Researcher: One arginine stands out on this target, a positive charge in a loop with an aspartate and a proline just before it. The target is a bacterial acyl carrier protein, or perhaps one domain of it, and the binder is a 73-residue minibinder.
Target sequence: MKTEIRYGINAIRELLRATGRTPGDIFTEGFDPRDVDFGLSIIWAGLLWQNRDLTVEEVGDFCDEEDGRYVALIGEATEKLISAFRRSFGLKDDEESEGKN
Starting binder sequence: NEEEEEEEKFAKLWKKFFQLYQEIYLLLEKSPMGEELRELLREMIRAAIAGDLEEMEEVVEEMEELLEELEAQ

A model of the two together, with the target as the first chain:
């Protein structure tokens, strides 16, 4: 299994659908890494860009194959999810208002 | 009760860590120095999974020191 984690807006959308938590809530409050159900969902969403048929159960089995893999993947997922939220929610409210008249 | 108090402390430490992580990340956004921050994240995750509140507190202190250093630049 390739393990490069990446969050596009579709990955964020799938994460919201799978967990029921809004992007704002995740972004401002974080998440509890002891909540493995949520943690696996975050990792899963980050891997979907390479394999759209991937299941959360398969991610869990993959984490079990090596000691410390869950921690490593959660770390990478957390870093990249925060970065992706800032890109997706980058403020463009100051977008140039050209020719408004 | 003690279990509820420990869970509240866990939640406060984790939330504070997450907020500090975001602030430091912004300061390092264009910097290759992210390896120290990444290692602190892994340490915090290990401590959180183990329920080791003392180690979580130590990581938060290290994060506060890192932020202070970055803001002094």
């Amino acid at each position: 299994m390739k393990t490069e984690i990446r969050y596009g807006i579709n990955a964020i959308r799938e994460l919201l659908r799978a967990t029921g938590r809004t992007p704002g809530d995740i972004f401002t409050e974080g998440f509890d890494p002891r909540d493995v159900d949520f943690g696996l969902s975050i990792i899963w969403a980050g891997l979907l860009w390479q394999n759209r048929d991937l299941t959360v159960e398969e991610v869990g089995d993959f984490c079990d194959e090596e000691d410390g893999r869950y921690v490593a993947l959660i770390g990478e997922a957390t870093e990249k999810l925060i970065s992706a939220f800032r890109r997706s929610f980058g403020l463009k409210d100051d977008e140039e208002s050209e020719g408004k008249n | 009760n003690e279990e509820e108090e420990e869970e509240e402390k866990f939640a406060k430490l984790w939330k504070k860590f997450f907020q500090l992580y975001q602030e430091i990340y912004l300061l390092l956004e264009k910097s290759p120095m992210g390896e120290e921050l990444r290692e602190l994240l892994r340490e915090m995750i290990r401590a959180a999974i183990a329920g080791d509140l003392e180690e979580m507190e130590e990581v938060v202190e290290e994060m506060e020191e890192l932020l202070e250093e970055l803001e002094a630049q």
What surrounds that arginine, and how far can we trust the answers?

Modeller: It is R34, next to D32 and P33. The rest of the site is mostly helical: greasy residues such as F27, V71, I74 and I82, with charges at E29, E79 and R86 around them. Every verdict on binding here is a prediction that rests on a score computed from a modelled interface; the structures are computed too, and nothing is measured. The starting binder is the first reference, and the model cannot place it on the target with confidence.

Researcher: Take K15A/F18Y/Y21H on the binder's helix 1, with L41K on helix 2. The reference offers no trustworthy contacts for any of them. Would you expect this design to destabilise the complex?

Modeller: Yes, the complex is predicted to be less stable, so the reference stays. The new side chains have no reliable placement either, so the contacts cannot say which of the four edits costs most.

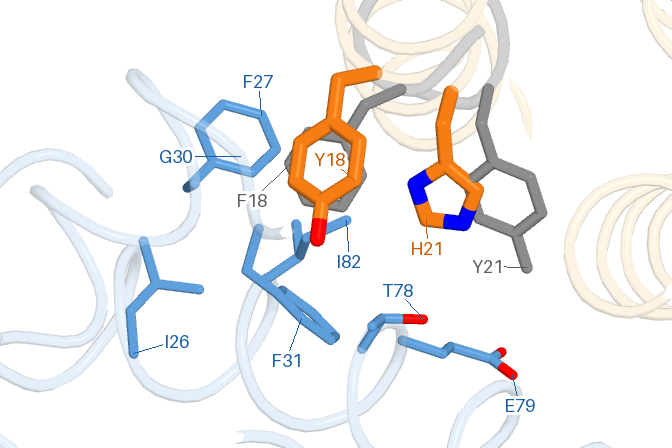
Close-up of the binder edits F18Y and Y21H, old side chains gray and new ones orange, with target residues including F27, F31, T78 and I82 in blue. Each close-up shows one of several predicted models, with close polar atoms joined by dashes; the description keeps to bonds found in a majority of the models.

Researcher: Next is E7L/F18Y, both on helix 1, again with no dependable starting contacts. What is the impact on binding strength?

Modeller: Predicted binding strength is essentially unaffected, and the reference is kept. Neither L7 nor Y18 gains a placement that can be trusted, so there is no contact to interpret.

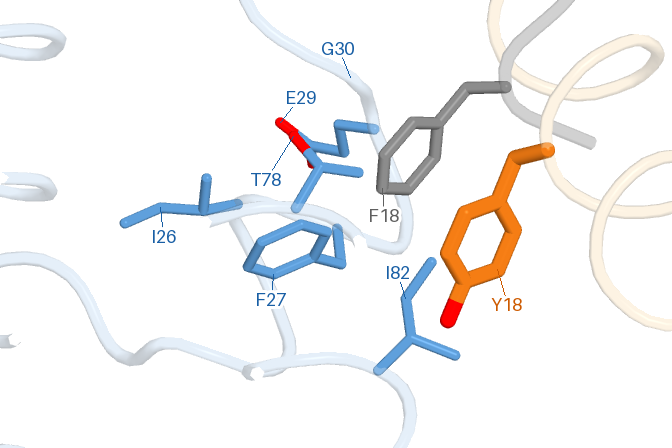
Close-up of the binder edit F18Y, with target residues including I26, F27, T78 and I82.

Researcher: Now F18W on helix 1 with E58K on helix 3. Neither old residue has a settled position. Is this variant an upgrade or a downgrade?

Modeller: An upgrade, by prediction, and it becomes the reference. The binder now has a confident pose. The W18 side chain hydrogen-bonds to the backbone of the target's F27 and lies against G30, F31, T78 and I82, while K58 has no lasting contact. Tryptophan's large aromatic surface probably suits this greasy patch, though the two edits are not tested apart.

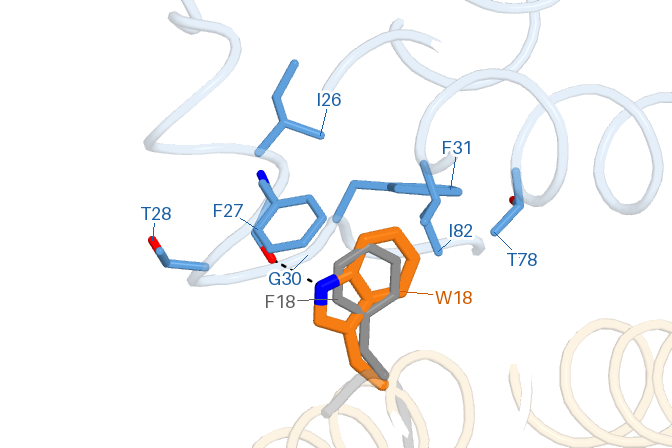
Close-up of the binder edit F18W, with target residues including F27, F31, T78 and I82.

Researcher: E23K is a single edit on helix 1, where E23 has no steady contact with the target. Does it reduce the binder's affinity?

Modeller: No, predicted affinity seems steady, and the reference stays. K23 finds no lasting partner either. Reversing a charge that faces no target residue probably matters little.

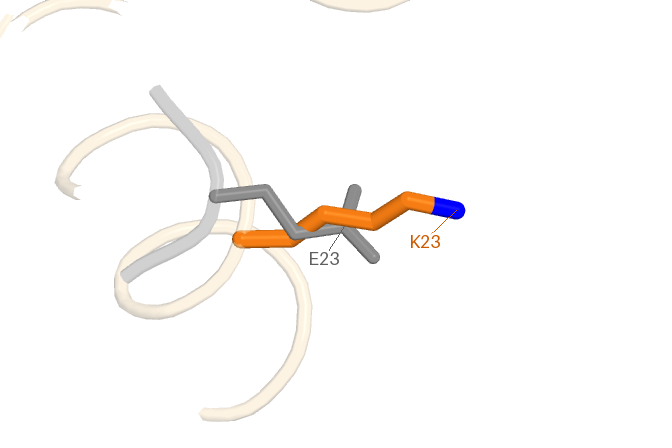
Close-up of the binder edit E23K, where no target residue is close enough to be drawn.

Researcher: Consider E7D/Q22M on helix 1 with L41E/I45V on helix 2. In the reference, E7 forms a salt bridge with the target's R34, and the Q22 side chain bonds to F27's backbone and rests on that residue. L41 sits on G75 and T78, I45 on V71 and I74. Could this weaken the interaction?

Modeller: Yes, it likely weakens it, and the predicted loss is large. The reference stands. The confident pose disappears, so no new contacts can be read. L41E is one suspect, since it puts a charge where a greasy side chain was packed, but four edits changed together.

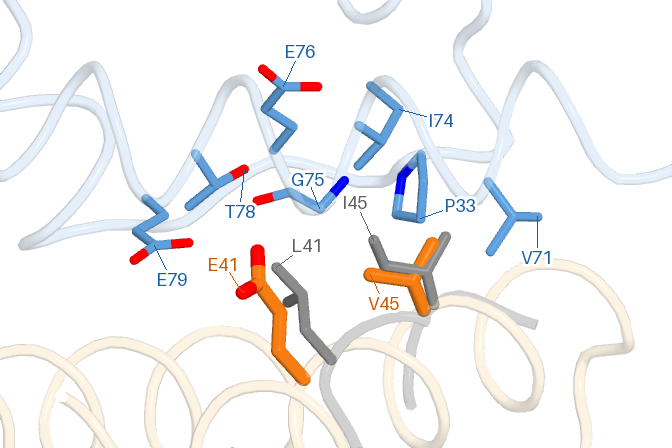
Close-up of the binder edits L41E and I45V, with target residues including V71, I74, G75 and T78.

Researcher: Then L41P/R42K, neighbours on helix 2. L41 covers G75 and T78, and R42 lies along V71. Would you expect this to destabilise the complex?

Modeller: Yes, the complex is predicted to be plainly less stable, and the reference is unchanged. The model no longer settles on a placement. Proline tends to disrupt the middle of a helix, so L41P is the likelier cause, though R42K is not ruled out.

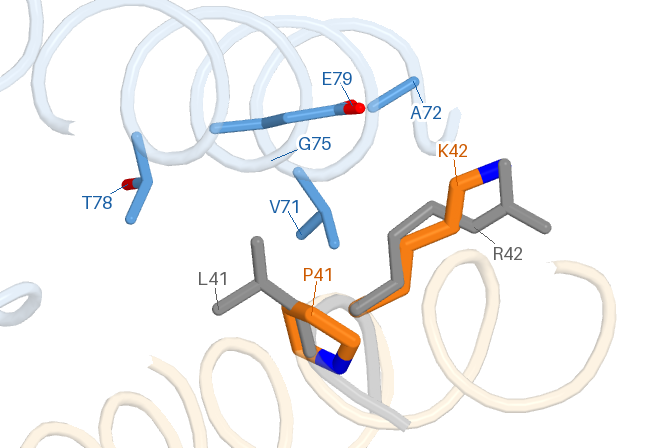
Close-up of the binder edits L41P and R42K, with the variant laid onto the earlier design's pose and target residues including V71, G75 and T78.

Researcher: F10Y/Q22V/Y25L on helix 1 come with I45L on helix 2. F10 packs against R34, Q22 bonds to F27's backbone and touches its side, Y25 meets I82 and S83, and I45 meets V71 and I74. What happens to binding strength?

Modeller: Predicted binding strength increases, and this design is the new reference. The Y10 side chain hydrogen-bonds to the target's D32 and R34 and packs on both. V22 keeps its contact with F27 but gives up the hydrogen bond. L25 stays on I82, and its backbone bonds to R86. L45 still covers V71 and I74. Elsewhere, W18 adds a bond to I26's backbone and Y21 reaches T78. Y10's polar hydroxyl accounts for its new bonds, but the gain cannot be assigned to any one edit.

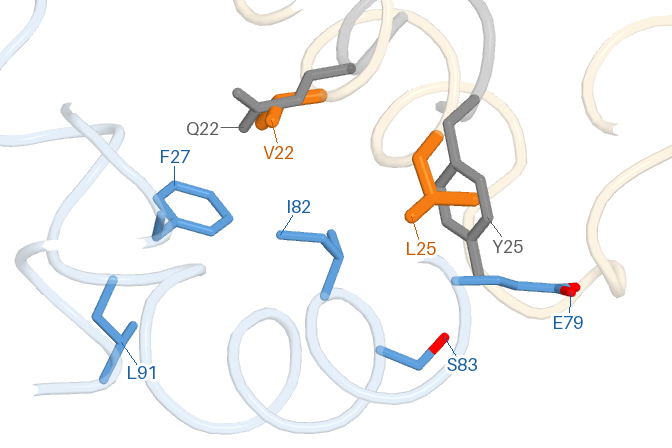
Close-up of the binder edits Q22V and Y25L, with target residues including F27, I82 and S83.

Researcher: W18N on helix 1 is paired with R42V on helix 2. W18 bonds to the backbone of I26 and F27 and packs on I26, G30, F31, T78 and I82; R42 touches V71. Upgrade or downgrade?

Modeller: A downgrade, and a large one by prediction, so the reference holds. Neither new residue has a reliable position. Asparagine is small and polar and cannot replace tryptophan's aromatic surface, which probably makes W18N the heavier loss, though R42V came with it.

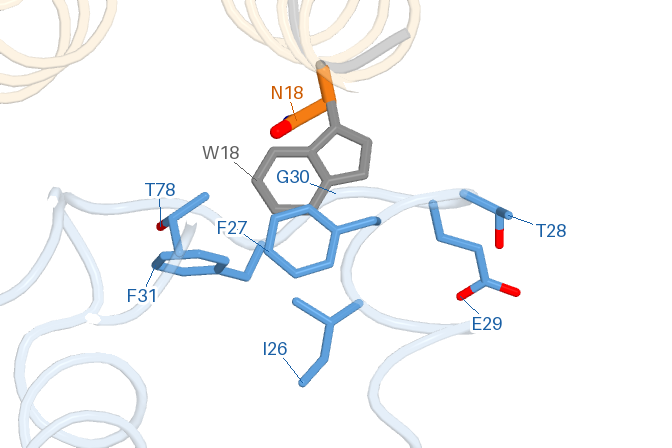
Close-up of the binder edit W18N, with target residues including I26, F27, F31 and T78.

Researcher: K15R on helix 1 goes with L45S on helix 2. K15 makes a salt bridge with the target's E29, while L45 lies on V71 and I74. Does this reduce affinity?

Modeller: Yes, predicted affinity falls steeply, and the reference remains. The pose is lost again. Arginine keeps the positive charge, whereas serine is small and polar beside two greasy residues, so L45S is the likelier culprit. The pair is not separated.

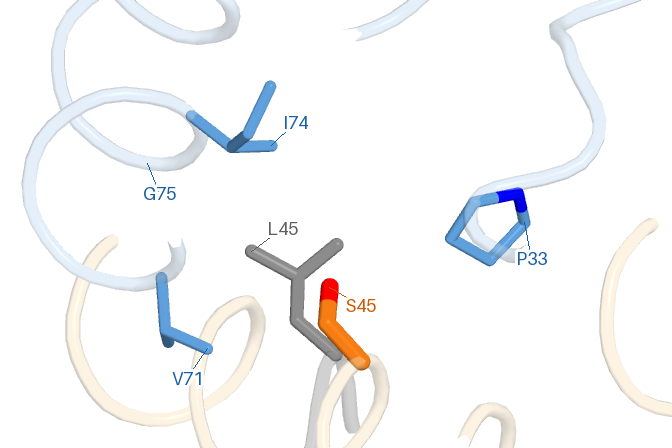
Close-up of the binder edit L45S, with the variant laid onto the earlier design's pose and target residues P33, V71, I74 and G75.

Researcher: Next, L26Q on helix 1 with A48F on helix 2. L26 packs on F27 and R86, and A48 makes only light contact with P33 and R34. Could this weaken the interaction?

Modeller: Yes, it likely weakens it severely, and the reference is retained. No dependable contacts remain. Phenylalanine is far bulkier than alanine, so crowding near P33 is a plausible reason, but L26Q may share the blame.

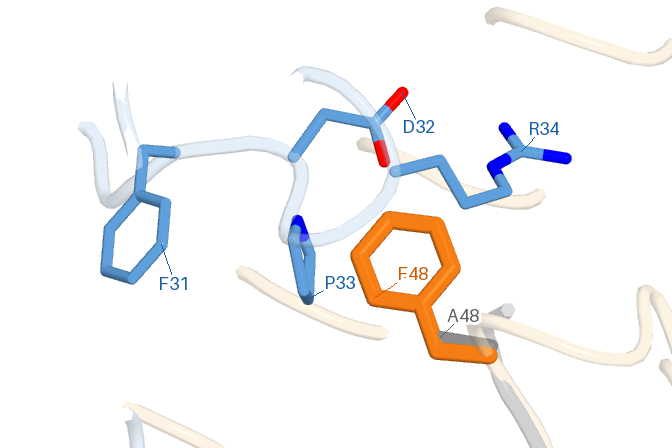
Close-up of the binder edit A48F, with target residues F31, D32, P33 and R34.

Researcher: Here are K15H/L28S on helix 1 and R42Q/L45R on helix 2. K15 pairs with E29, L28 has no steady contact, R42 rests on V71, and L45 covers V71 and I74. Would you expect the complex to be destabilised?

Modeller: Yes, strongly, according to the prediction. The reference does not move, and the variant has no confident placement. L45R sets a charge against greasy V71 and I74, a likely problem, though with four edits the cause stays open.

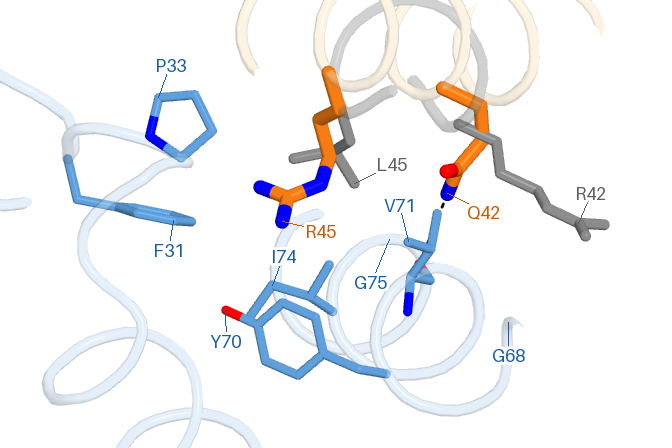
Close-up of the binder edits R42Q and L45R, with target residues including P33, V71, I74 and G75.

Researcher: Now E23K on helix 1, G34M/I49L on helix 2, and G51E in the loop after it. Only I49 has a steady contact, with Y70. What is the impact on binding strength?

Modeller: Predicted binding strength increases by a large margin, and this design becomes the reference. E51 packs on the target's R34 and forms a salt bridge with it, M34 reaches E79, L49 keeps Y70, and K23 still touches nothing. L45 also gains P33. Two details go the other way: W18 loses its bond to I26's backbone, and E7 now sits close to D32, which has the same charge. The opposite charges of E51 and R34 offer a likely reason for the gain, but the edits are not isolated.

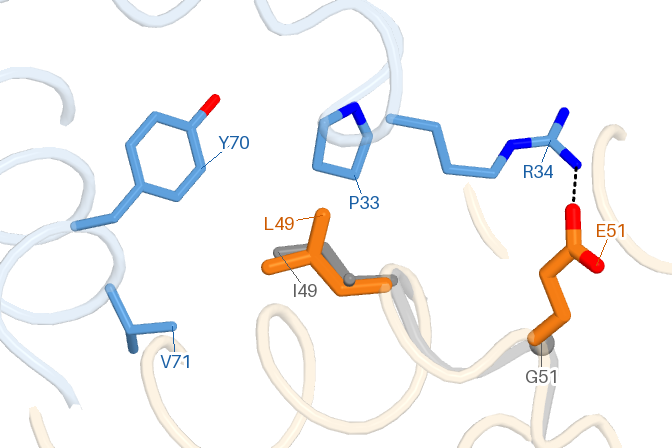
Close-up of the binder edits I49L and G51E, with target residues P33, R34, Y70 and V71.

Researcher: Y10V stands alone on helix 1. Y10 hydrogen-bonds to D32 and R34 and packs on both. Upgrade or downgrade?

Modeller: A downgrade, predicted to be large, and the reference stays. The confident pose goes with it. This time a single edit carries the whole effect. Valine has neither the aromatic ring nor the hydroxyl, so losing one or both probably explains it.

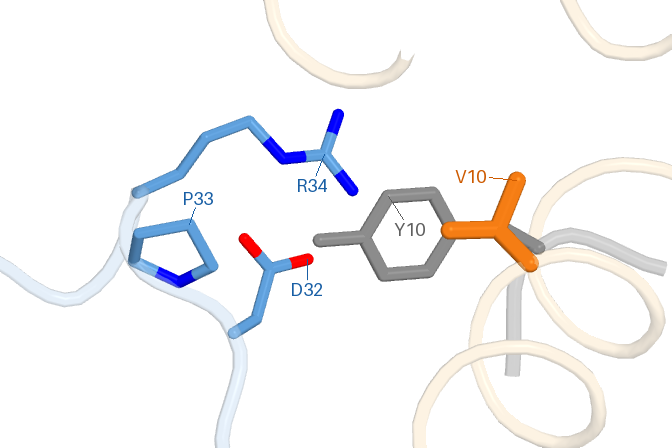
Close-up of the binder edit Y10V, with target residues D32, P33 and R34.

Researcher: R38L/L41Y/L45A/A48V all fall on helix 2. R38 has a salt bridge with E79, L41 covers G75 and T78, L45 touches P33, V71 and I74, and A48 lightly meets P33 and R34. Does this reduce affinity?

Modeller: Yes, predicted affinity drops sharply, so the reference is kept. None of the four has a trustworthy new contact. L45A leaves less greasy surface for V71 and I74, one probable cost among several that cannot be separated.

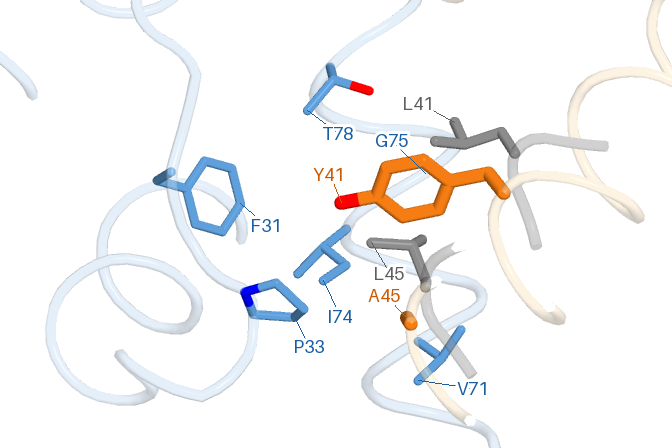
Close-up of the binder edits L41Y and L45A, with target residues including P33, V71, I74 and T78.

Researcher: W14E/L26F on helix 1 join L41N/R42D on helix 2. The W14 side chain bonds to F31's backbone and packs on F31 and P33. L26 lies on R86, L41 on G75 and T78, and R42 on V71. Could this weaken the interaction?

Modeller: Yes, it likely weakens it greatly, and the reference is unchanged. The model again finds no firm placement. W14E trades a large aromatic for a charge beside F31 and P33, a probable source of trouble, but not one the set can isolate.

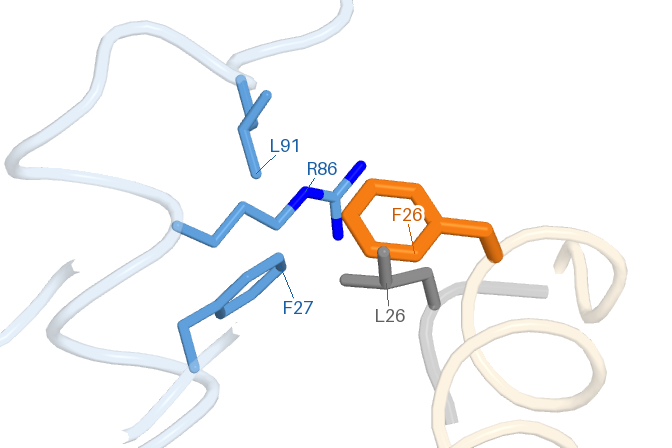
Close-up of the binder edit L26F, with the variant laid onto the earlier design's pose and target residues F27, R86 and L91.

Researcher: L26P is a single edit near the end of helix 1, where L26 packs on R86. Would you expect it to destabilise the complex?

Modeller: No, the complex is predicted to be more stable, and this design becomes the reference. P26 still packs on R86, so the contacts do not explain the gain. Proline's rigidity may help near the helix end, but that is only a possibility.

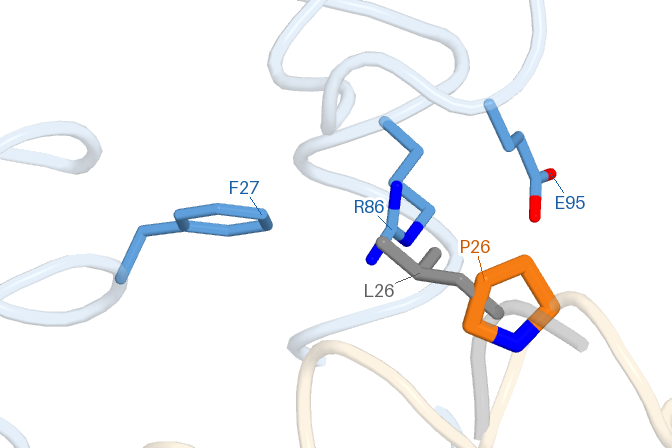
Close-up of the binder edit L26P, with target residues F27, R86 and E95.

Researcher: And Y10F, alone on helix 1? Y10 bonds to D32 and R34 and packs on them. What is the impact on binding strength?

Modeller: Predicted binding strength is about the same, so the reference stays. F10 loses both hydrogen bonds but packs on P33 and R34. Set beside Y10V, this suggests that the aromatic ring matters more than the hydroxyl.

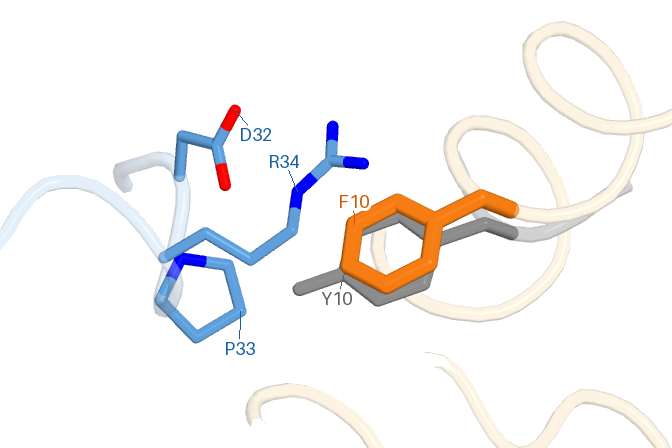
Close-up of the binder edit Y10F, with target residues D32, P33 and R34.

Researcher: Which design is the overall best?

Modeller: The one that ends with L26P, predicted to be far better than the start and placed with confidence.
Best binder sequence: NEEEEEEEKYAKLWKKFWQLYVKILPLLEKSPMMEELRELLREMLRAALAEDLEEMEKVVEEMEELLEELEAQ

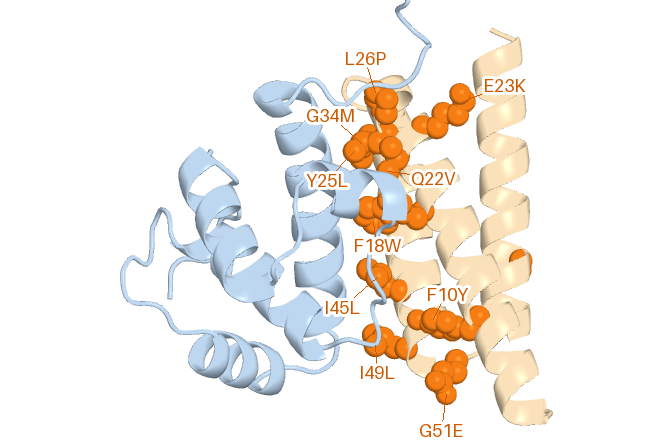
The whole complex of the best design, target pale blue and binder pale orange, with the side chains that differ from the start shown as orange spheres.

Researcher: So what does this target want from a binder?

Modeller: The predictions favor large aromatics along helix 1. Position 10 needs a ring beside P33 and R34: tyrosine and phenylalanine score alike, and valine fails on its own. Tryptophan suits position 18, against F27, F31, T78 and I82, and position 14, against F31 and P33, though the evidence at both comes from joint edits.

On helix 2, the predictions favor leucine at 41, over G75 and T78, and at 45, over P33, V71 and I74. Isoleucine also serves at 45 in an earlier reference. Polar, charged or smaller replacements at 45 appear only in designs that do worse, as does everything tried in place of L41, but always alongside other edits. Leucine at 49 fits Y70, and a small residue at 48 looks safer near P33.

Charges do best opposite their partners: E51 and E7 with R34, K15 with E29, R38 with E79. E7 also sits near D32, a blemish in the best design. What to avoid is a charge set against the greasy patch, a proline in the middle of helix 2, or the loss of the ring at 10. Proline at 26, near the end of helix 1, is favored, for reasons the contacts leave open.